Client: The surface I want to cover is a mostly helical face of a Fic/DOC family protein from Eubacteriales, with charged and hydrophobic side chains and a few adjoining loops. My binder is a nanobody.

The target sequence is: MQPLTTEPDFTYYKNLHRMLFEELYDWAGQVRTINMSKLRTAFCPAMEIETTANKVFARLKANRYLSALPRVELISELADLYDSINYLHPFREGNGRVQRLYFRQLARWIGRSINFAEVDGDRMMIATIHASAGVMDDLRQVFDKILE

The starting nanobody is: EVQLQASGGGLVQAGGSLRLSCAASGRTSRISTMAWFRQAPGKEREFVTAISLRHGIDSYTDSVKGRFTISRDNAKNTVYLEMNSLKPEDTAVYYCATARGSLLFTAGIEGRYDYWGQGTQVTVSS

Structure prediction before any mutation:
């Protein structure tokens, strides 16, 4: 696991994927080169992944990784970040596991705690599907439950 | 489904002003962010400005800061772009777009905008 003293930027995100999957995939930690979609919704174009990720993570950094937010605002911004990283979908496989690990590490980095075991996988999947269609309520409720 | 109607473009002299509108209709309840992009001939479409419909917070690309102002009228589901001190390099087709995501993580990321208007031409003569 990456040290807590390492800034949780997009390089950190890619390194989490490498750590988790280097024994399974020779492309571990490398962004995908093929375009992908799910349920007729296209993910970020492969050639735009690095540029898009840099914009997302630069804004996260400019806002001190959400460290100054009270709980209610933090829940909303974490849910929106989660949905944005779902759109990004940077890898061929393992996006969900890396994403959950990253959010645990981001929370720890800012002195908080996230426990994904407080919600089952079906509830998270439904929440992310609703978020992709513009309905954020379920995803915010998930983060309200899992954020200490 | 959301439909967007952009209007208010035209021809102005350098230093002049224009006001663009973008009216949203259809399923507007999911819209969280509205934005203006522009595309000059032979160039890629670029971000100009965005506004949060929920909080009124805005964001601008550096080249228009201090000259352009985005505002909203939530009762009419409409955003406006006041363009002052116009320069020839502002010449472009201006597109409005809507997104479900927050301004913070959506702003200048073109792929996060779900619905787009047809555009309105702005021409600034020297």

Consultant: The structures and effects I describe are model predictions, plausible but untested. Numbering runs sequentially along each chain and follows no antibody scheme.

At the start, the binder's CDR3 loop makes most of the contact. Its Phe105 rests against target Leu60, Glu77, Asp80 and Leu81, while its Arg112 forms a salt bridge with target Asp83 and lies against Tyr87.

Client: What does R54S in CDR2 do?

Consultant: It is predicted to be beneficial. Binder Arg54 sits near target Arg140, and serine makes no lasting contact, so the gain probably comes from removing repulsion between positive charges. Binder Ser102 also gains hydrogen bonds to target Glu77 and Asp80. This mutant becomes the working design.

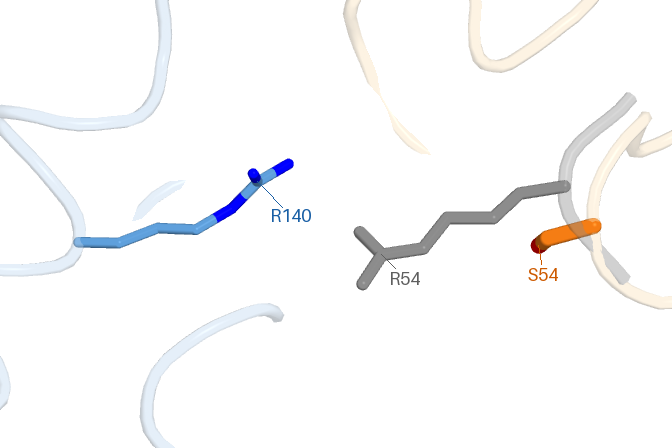
R54S beside target Arg140, with the old side chain gray, the new one orange and target residues blue. Only one of the repeated predictions is pictured each time, with dashes for its possible hydrogen bonds; the discussion ignores those that don't recur across predictions.

Client: What about R100V, F105R and G111Q together in CDR3?

Consultant: They are predicted to be strongly deleterious. In the working design, binder Arg100 pairs with target Asp83, Phe105 sits against target Val56, Leu60 and Leu81, and Gly111 grazes target Tyr87. The mutant has no reliable placement. A charge among those hydrophobic residues is a plausible cause, but the three changes cannot be separated. None is kept.

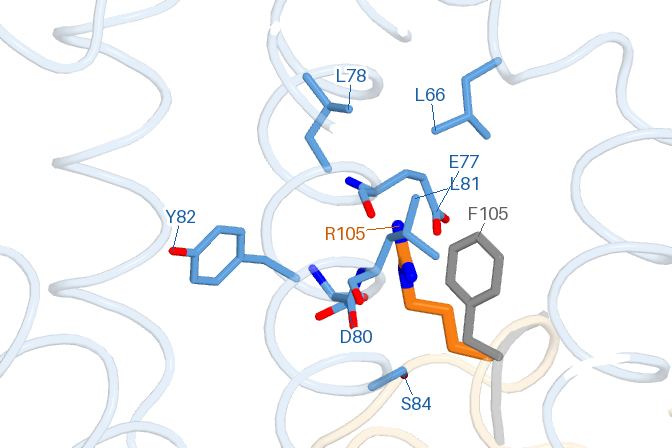
F105R laid onto the earlier pose, with target Leu66, Glu77, Leu78, Asp80, Leu81, Tyr82 and Ser84.

Client: And G111S alone?

Consultant: It is expected to hurt badly. No convincing complex emerges, although binder Gly111 only brushes target Tyr87. That contact does not explain the loss; perhaps the loop needs glycine's small size or backbone freedom. Glycine stays.

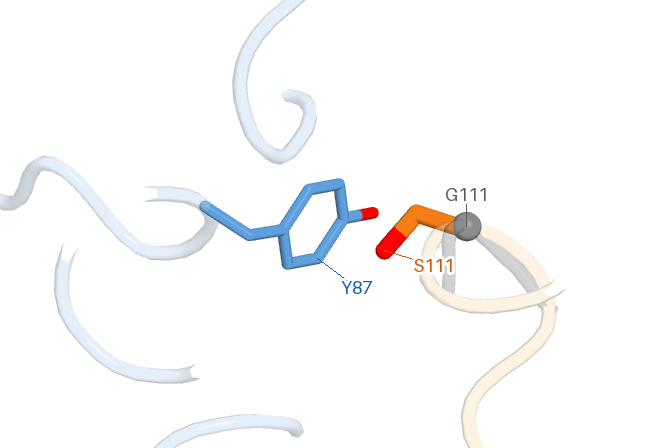
G111S laid onto the earlier pose, beside target Tyr87.

Client: How do G101K, A107P and G108D in CDR3 fare?

Consultant: They are predicted to boost binding greatly. Binder Gly101 hardly reaches the target, whereas Lys101 forms a salt bridge with target Asp83, hydrogen-bonds to the Ala131 backbone and lies against Gly134 and Met136. Binder Arg100 gives up Asp83 and Ala131 and bonds to the backbone of target Ala133.

Binder Pro107 rests on target Arg59, which alanine only skims. Binder Asp108 trades glycine's backbone hydrogen bond to target Lys55 for salt bridges with Lys55 and Arg59. Matched charges and a stiffer loop may both contribute, though no single change can take the credit. All three join the working design.

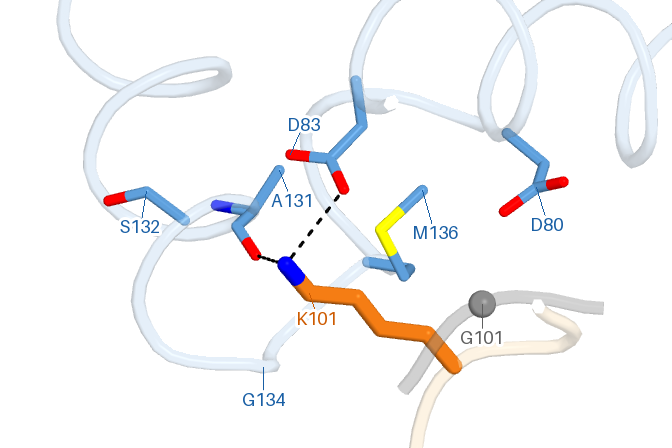
G101K with target Asp80, Asp83, Ala131, Ser132, Gly134 and Met136.

Client: What happens with R100Y, D108E and R112K?

Consultant: This mutant is predicted to diminish binding sharply. Binder Tyr100 loses the hydrogen bond to target Ala133, and Glu108 pairs with target Arg59 but no longer with Lys55. Binder Lys112 keeps neither arginine's salt bridge to target Asp83 nor its close fit with Tyr87. New contacts elsewhere do not compensate, which suggests that side-chain shape matters along with charge. The working design stands.

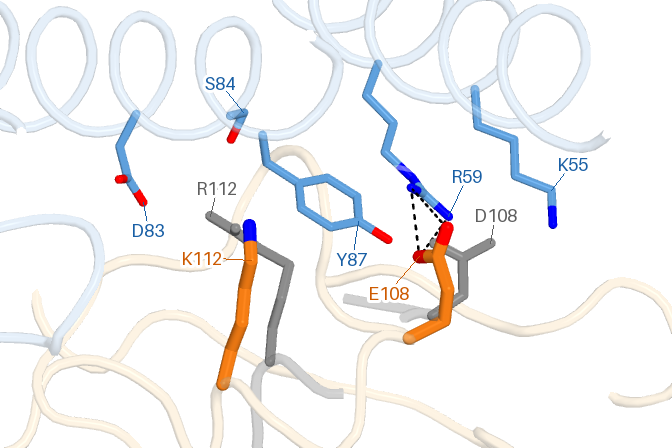
R112K and D108E with target Lys55, Arg59, Asp83, Ser84 and Tyr87.

Client: And K101R, P107A and G111S?

Consultant: Together they are expected to hurt a great deal. Binder Arg101 keeps the salt bridge to target Asp83, while its hydrogen bond moves from the backbone of Ala131 to that of Ser132. Binder Ala107 has little contact with target Arg59, and Ser111 just reaches target Tyr87. Replacing proline and glycine may disturb the loop's shape, but this mutant cannot assign blame. It is set aside.

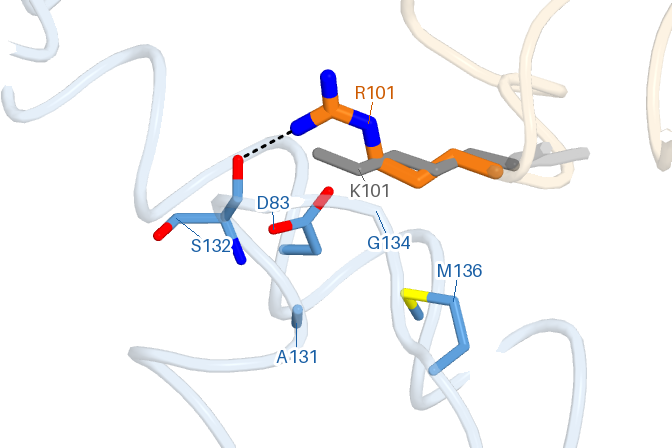
K101R with target Asp83, Ala131, Ser132, Gly134 and Met136.

Client: What does L103P in CDR3 do?

Consultant: It is predicted to be severely deleterious. Binder Leu103 hydrogen-bonds through its backbone to target Asp80, and the mutant finds no dependable binding position. Proline lacks a backbone NH and restricts the chain's angles, so it probably breaks that bond or bends the loop. Leucine stays.

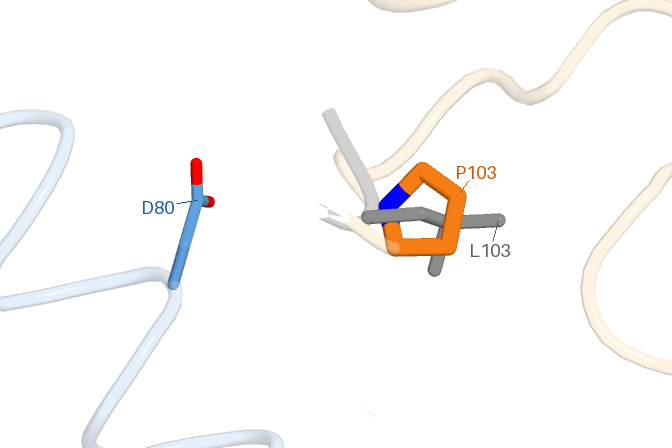
L103P beside target Asp80.

Client: What about P107A by itself?

Consultant: It is predicted to diminish binding greatly. Alanine only skims target Arg59 where proline fits against it. Binder Phe105 also loses its backbone hydrogen bond to Arg59, and binder His55 its contact with target Glu77. Pro107 is retained: it matters individually, probably both as a contact and as a brace for the loop.

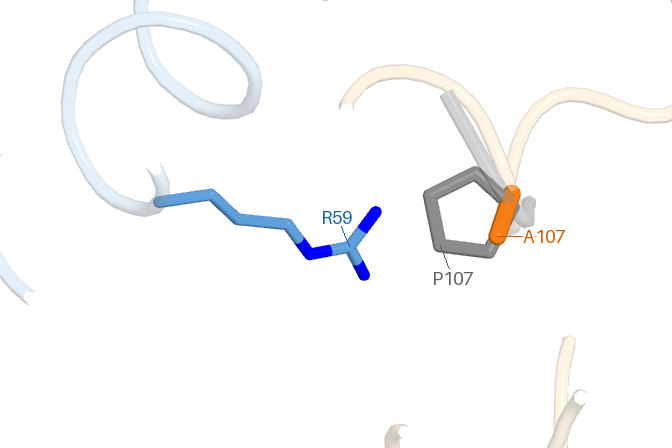
P107A beside target Arg59.

Client: How does S102D in CDR3 fare?

Consultant: It is expected to hurt. Binder Ser102 hydrogen-bonds to target Asp80, whereas aspartate puts a second negative charge beside it. Binder Leu104 also loses its backbone bond to Asp80. Repulsion is the likely cause, and serine stays.

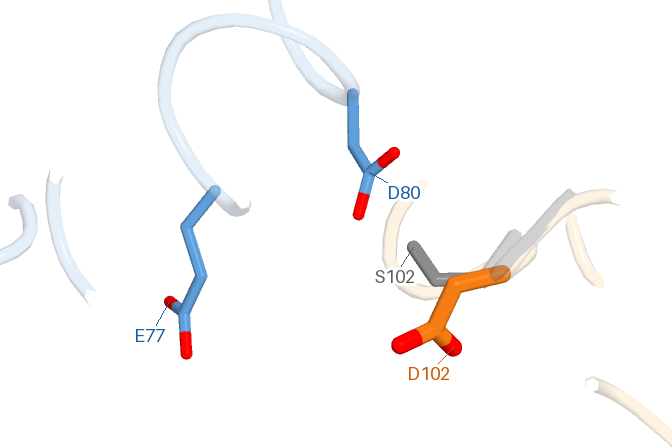
S102D with target Glu77 and Asp80.

Client: And L104I, F105Y and R112H?

Consultant: The combination is predicted to be about neutral. Binder Ile104 loses leucine's fit against target Glu77 and its backbone bond to Asp80. Binder His112 still lies against target Tyr87 but lacks the salt bridge to Asp83. Meanwhile, binder Tyr105 keeps much of the ring's packing and adds hydrogen bonds to target Asn63 and Glu77. Gains and losses may cancel. The working design is unchanged.

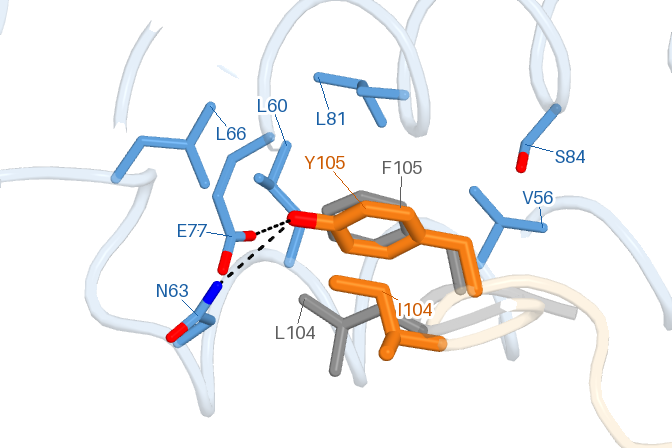
F105Y and L104I with target Val56, Leu60, Asn63, Leu66, Glu77, Leu81 and Ser84.

Client: What about R100S, L103I and R112N?

Consultant: They are predicted to be highly deleterious. The nanobody sits differently, and none of the new residues holds a stable contact, so their positions' links to target Ala133, Asp80 and Asp83 are gone. Removing two arginines near an acidic surface may be responsible, but the shift obscures individual effects. None is carried forward.

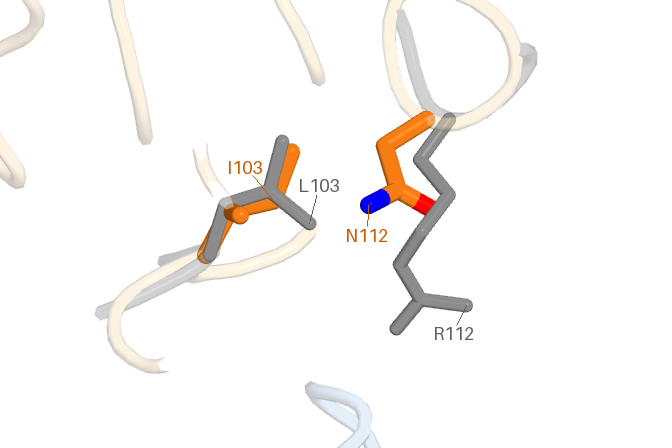
R112N and L103I, with the old binder laid onto the new pose and no target residue near enough to draw.

Client: What does T106Y in CDR3 do?

Consultant: It is expected to hurt severely. Binder Thr106 lightly touches target Val56, Arg59 and Ser84, and with tyrosine there is no trustworthy complex. The space may be too tight for an aromatic ring. Threonine stays.

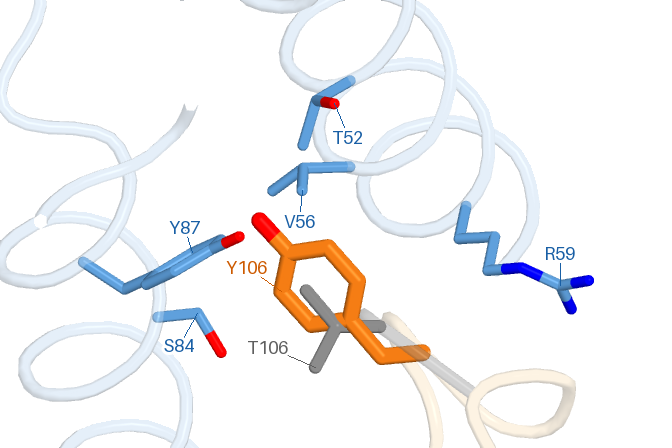
T106Y with target Thr52, Val56, Arg59, Ser84 and Tyr87.

Client: And S52N in CDR2?

Consultant: It is expected to help. Binder Ser52 has no consistent target contact, while the longer asparagine reaches target Glu77 with a hydrogen bond, as suits an amide facing a carboxylate. In CDR1, binder Arg30 gains a salt bridge with target Asp137. These gains appear to outweigh the lost packing of binder Lys101 on target Gly134 and binder Arg112 on target Tyr87. The working design takes up S52N.

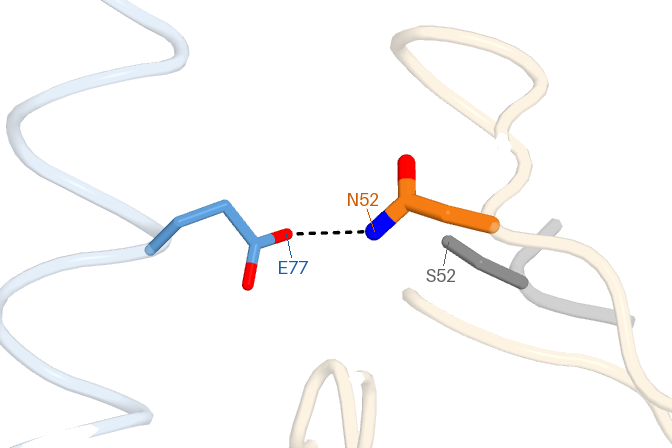
S52N beside target Glu77.

Client: How do N52R, L104F and T106S fare?

Consultant: They are predicted to diminish binding drastically. In the working design, binder Asn52 and Leu104 both meet target Glu77, and Thr106 sits lightly by target Val56. The mutant cannot be placed with confidence. Two bulkier residues might crowd the area around Glu77, but the cause is unresolved. All three are dropped.

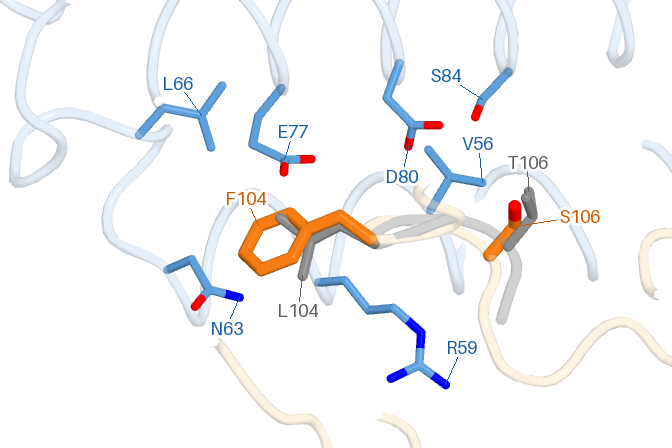
L104F and T106S with target Val56, Arg59, Asn63, Leu66, Glu77, Asp80 and Ser84.

Client: What about F105Y on its own?

Consultant: It is predicted to be strongly deleterious. Binder Tyr105 again hydrogen-bonds to target Asn63 and Glu77, but gives up phenylalanine's contacts with Val56 and Leu66. Binder Asn52 and His55 both lose their hydrogen bonds to Glu77, so the hydroxyl may be competing with CDR2. That could explain why the earlier mutant with Tyr105, which lacks Asn52, comes out neutral, although its other changes cloud the comparison. Phenylalanine stays.

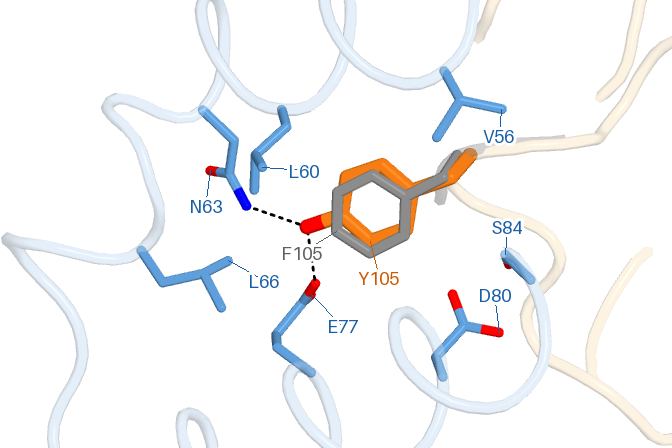
F105Y with target Val56, Leu60, Asn63, Leu66, Glu77, Asp80 and Ser84.

Client: What does R112L do?

Consultant: It is expected to hurt greatly. Binder Arg112 pairs with target Asp83, while the shorter, uncharged leucine finds no lasting partner. The missing salt bridge is the likely cost, and the change is not kept.

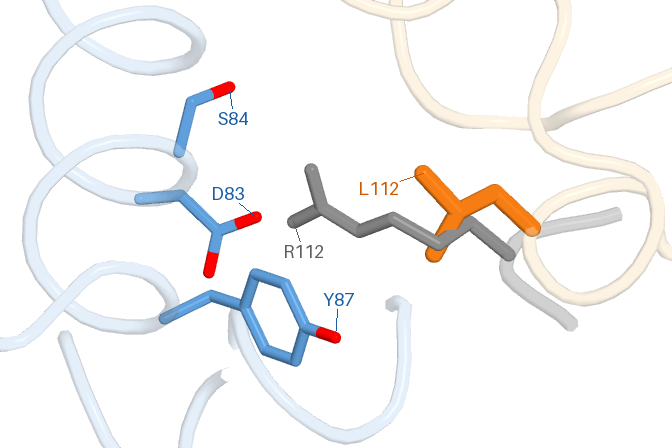
R112L with target Asp83, Ser84 and Tyr87.

Client: And R112Y?

Consultant: It is predicted to diminish binding. Tyrosine loses the salt bridge to target Asp83 and only brushes Tyr87. Binder Lys101, Leu104 and Phe105 also lose hydrogen bonds to target Ala131, Asp80 and Arg59, respectively, suggesting that the loop sits less snugly. Arginine stays.

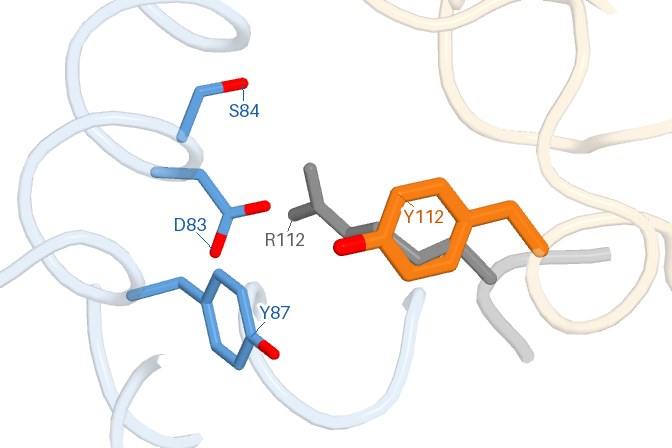
R112Y with target Asp83, Ser84 and Tyr87.

Client: Which design comes out best overall?

Consultant: The one carrying S52N, R54S, G101K, A107P and G108D. It is predicted to bind far better than the start, with a confidently modelled interface.

Its sequence is: EVQLQASGGGLVQAGGSLRLSCAASGRTSRISTMAWFRQAPGKEREFVTAINLSHGIDSYTDSVKGRFTISRDNAKNTVYLEMNSLKPEDTAVYYCATARKSLLFTPDIEGRYDYWGQGTQVTVSS

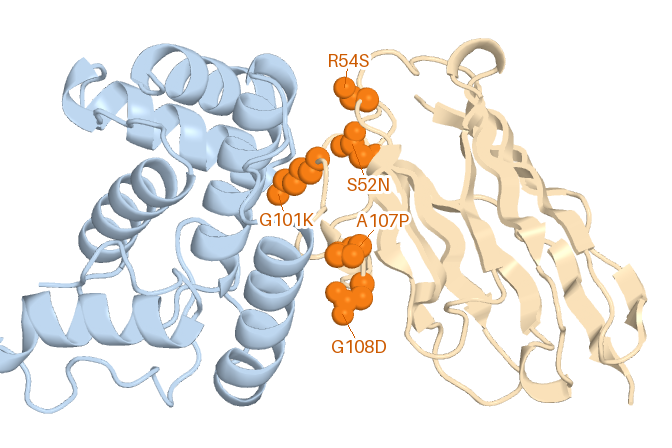
The whole final complex, with the target pale blue, the binder pale orange and side chains that differ from the start as orange spheres.

Client: So what does this target want from a binder?

Consultant: The predictions favor a CDR3 with a hydrophobic center and matched charges on either side. Binder Phe105 covers target Val56, Leu60, Leu66 and Leu81. On one side, binder Lys101 and Arg112 pair with target Asp83. On the other, binder Asp108 pairs with target Lys55 and Arg59, and binder Pro107 rests on that arginine. The backbone of binder residues 102 to 104 holds target Asp80. In CDR2, the predictions favor hydrogen-bonding side chains, Asn52 and His55, facing target Glu77.

They disfavor like charges near each other, such as arginine at binder position 54 or aspartate at 102. They also argue against proline at 103, a bulky ring at 106, tyrosine at 105 alongside Asn52, and replacing Pro107, Gly111 or Arg112. Even a small change that keeps a charge or adds hydrogen bonds needs to be judged by what it does to the neighboring contacts.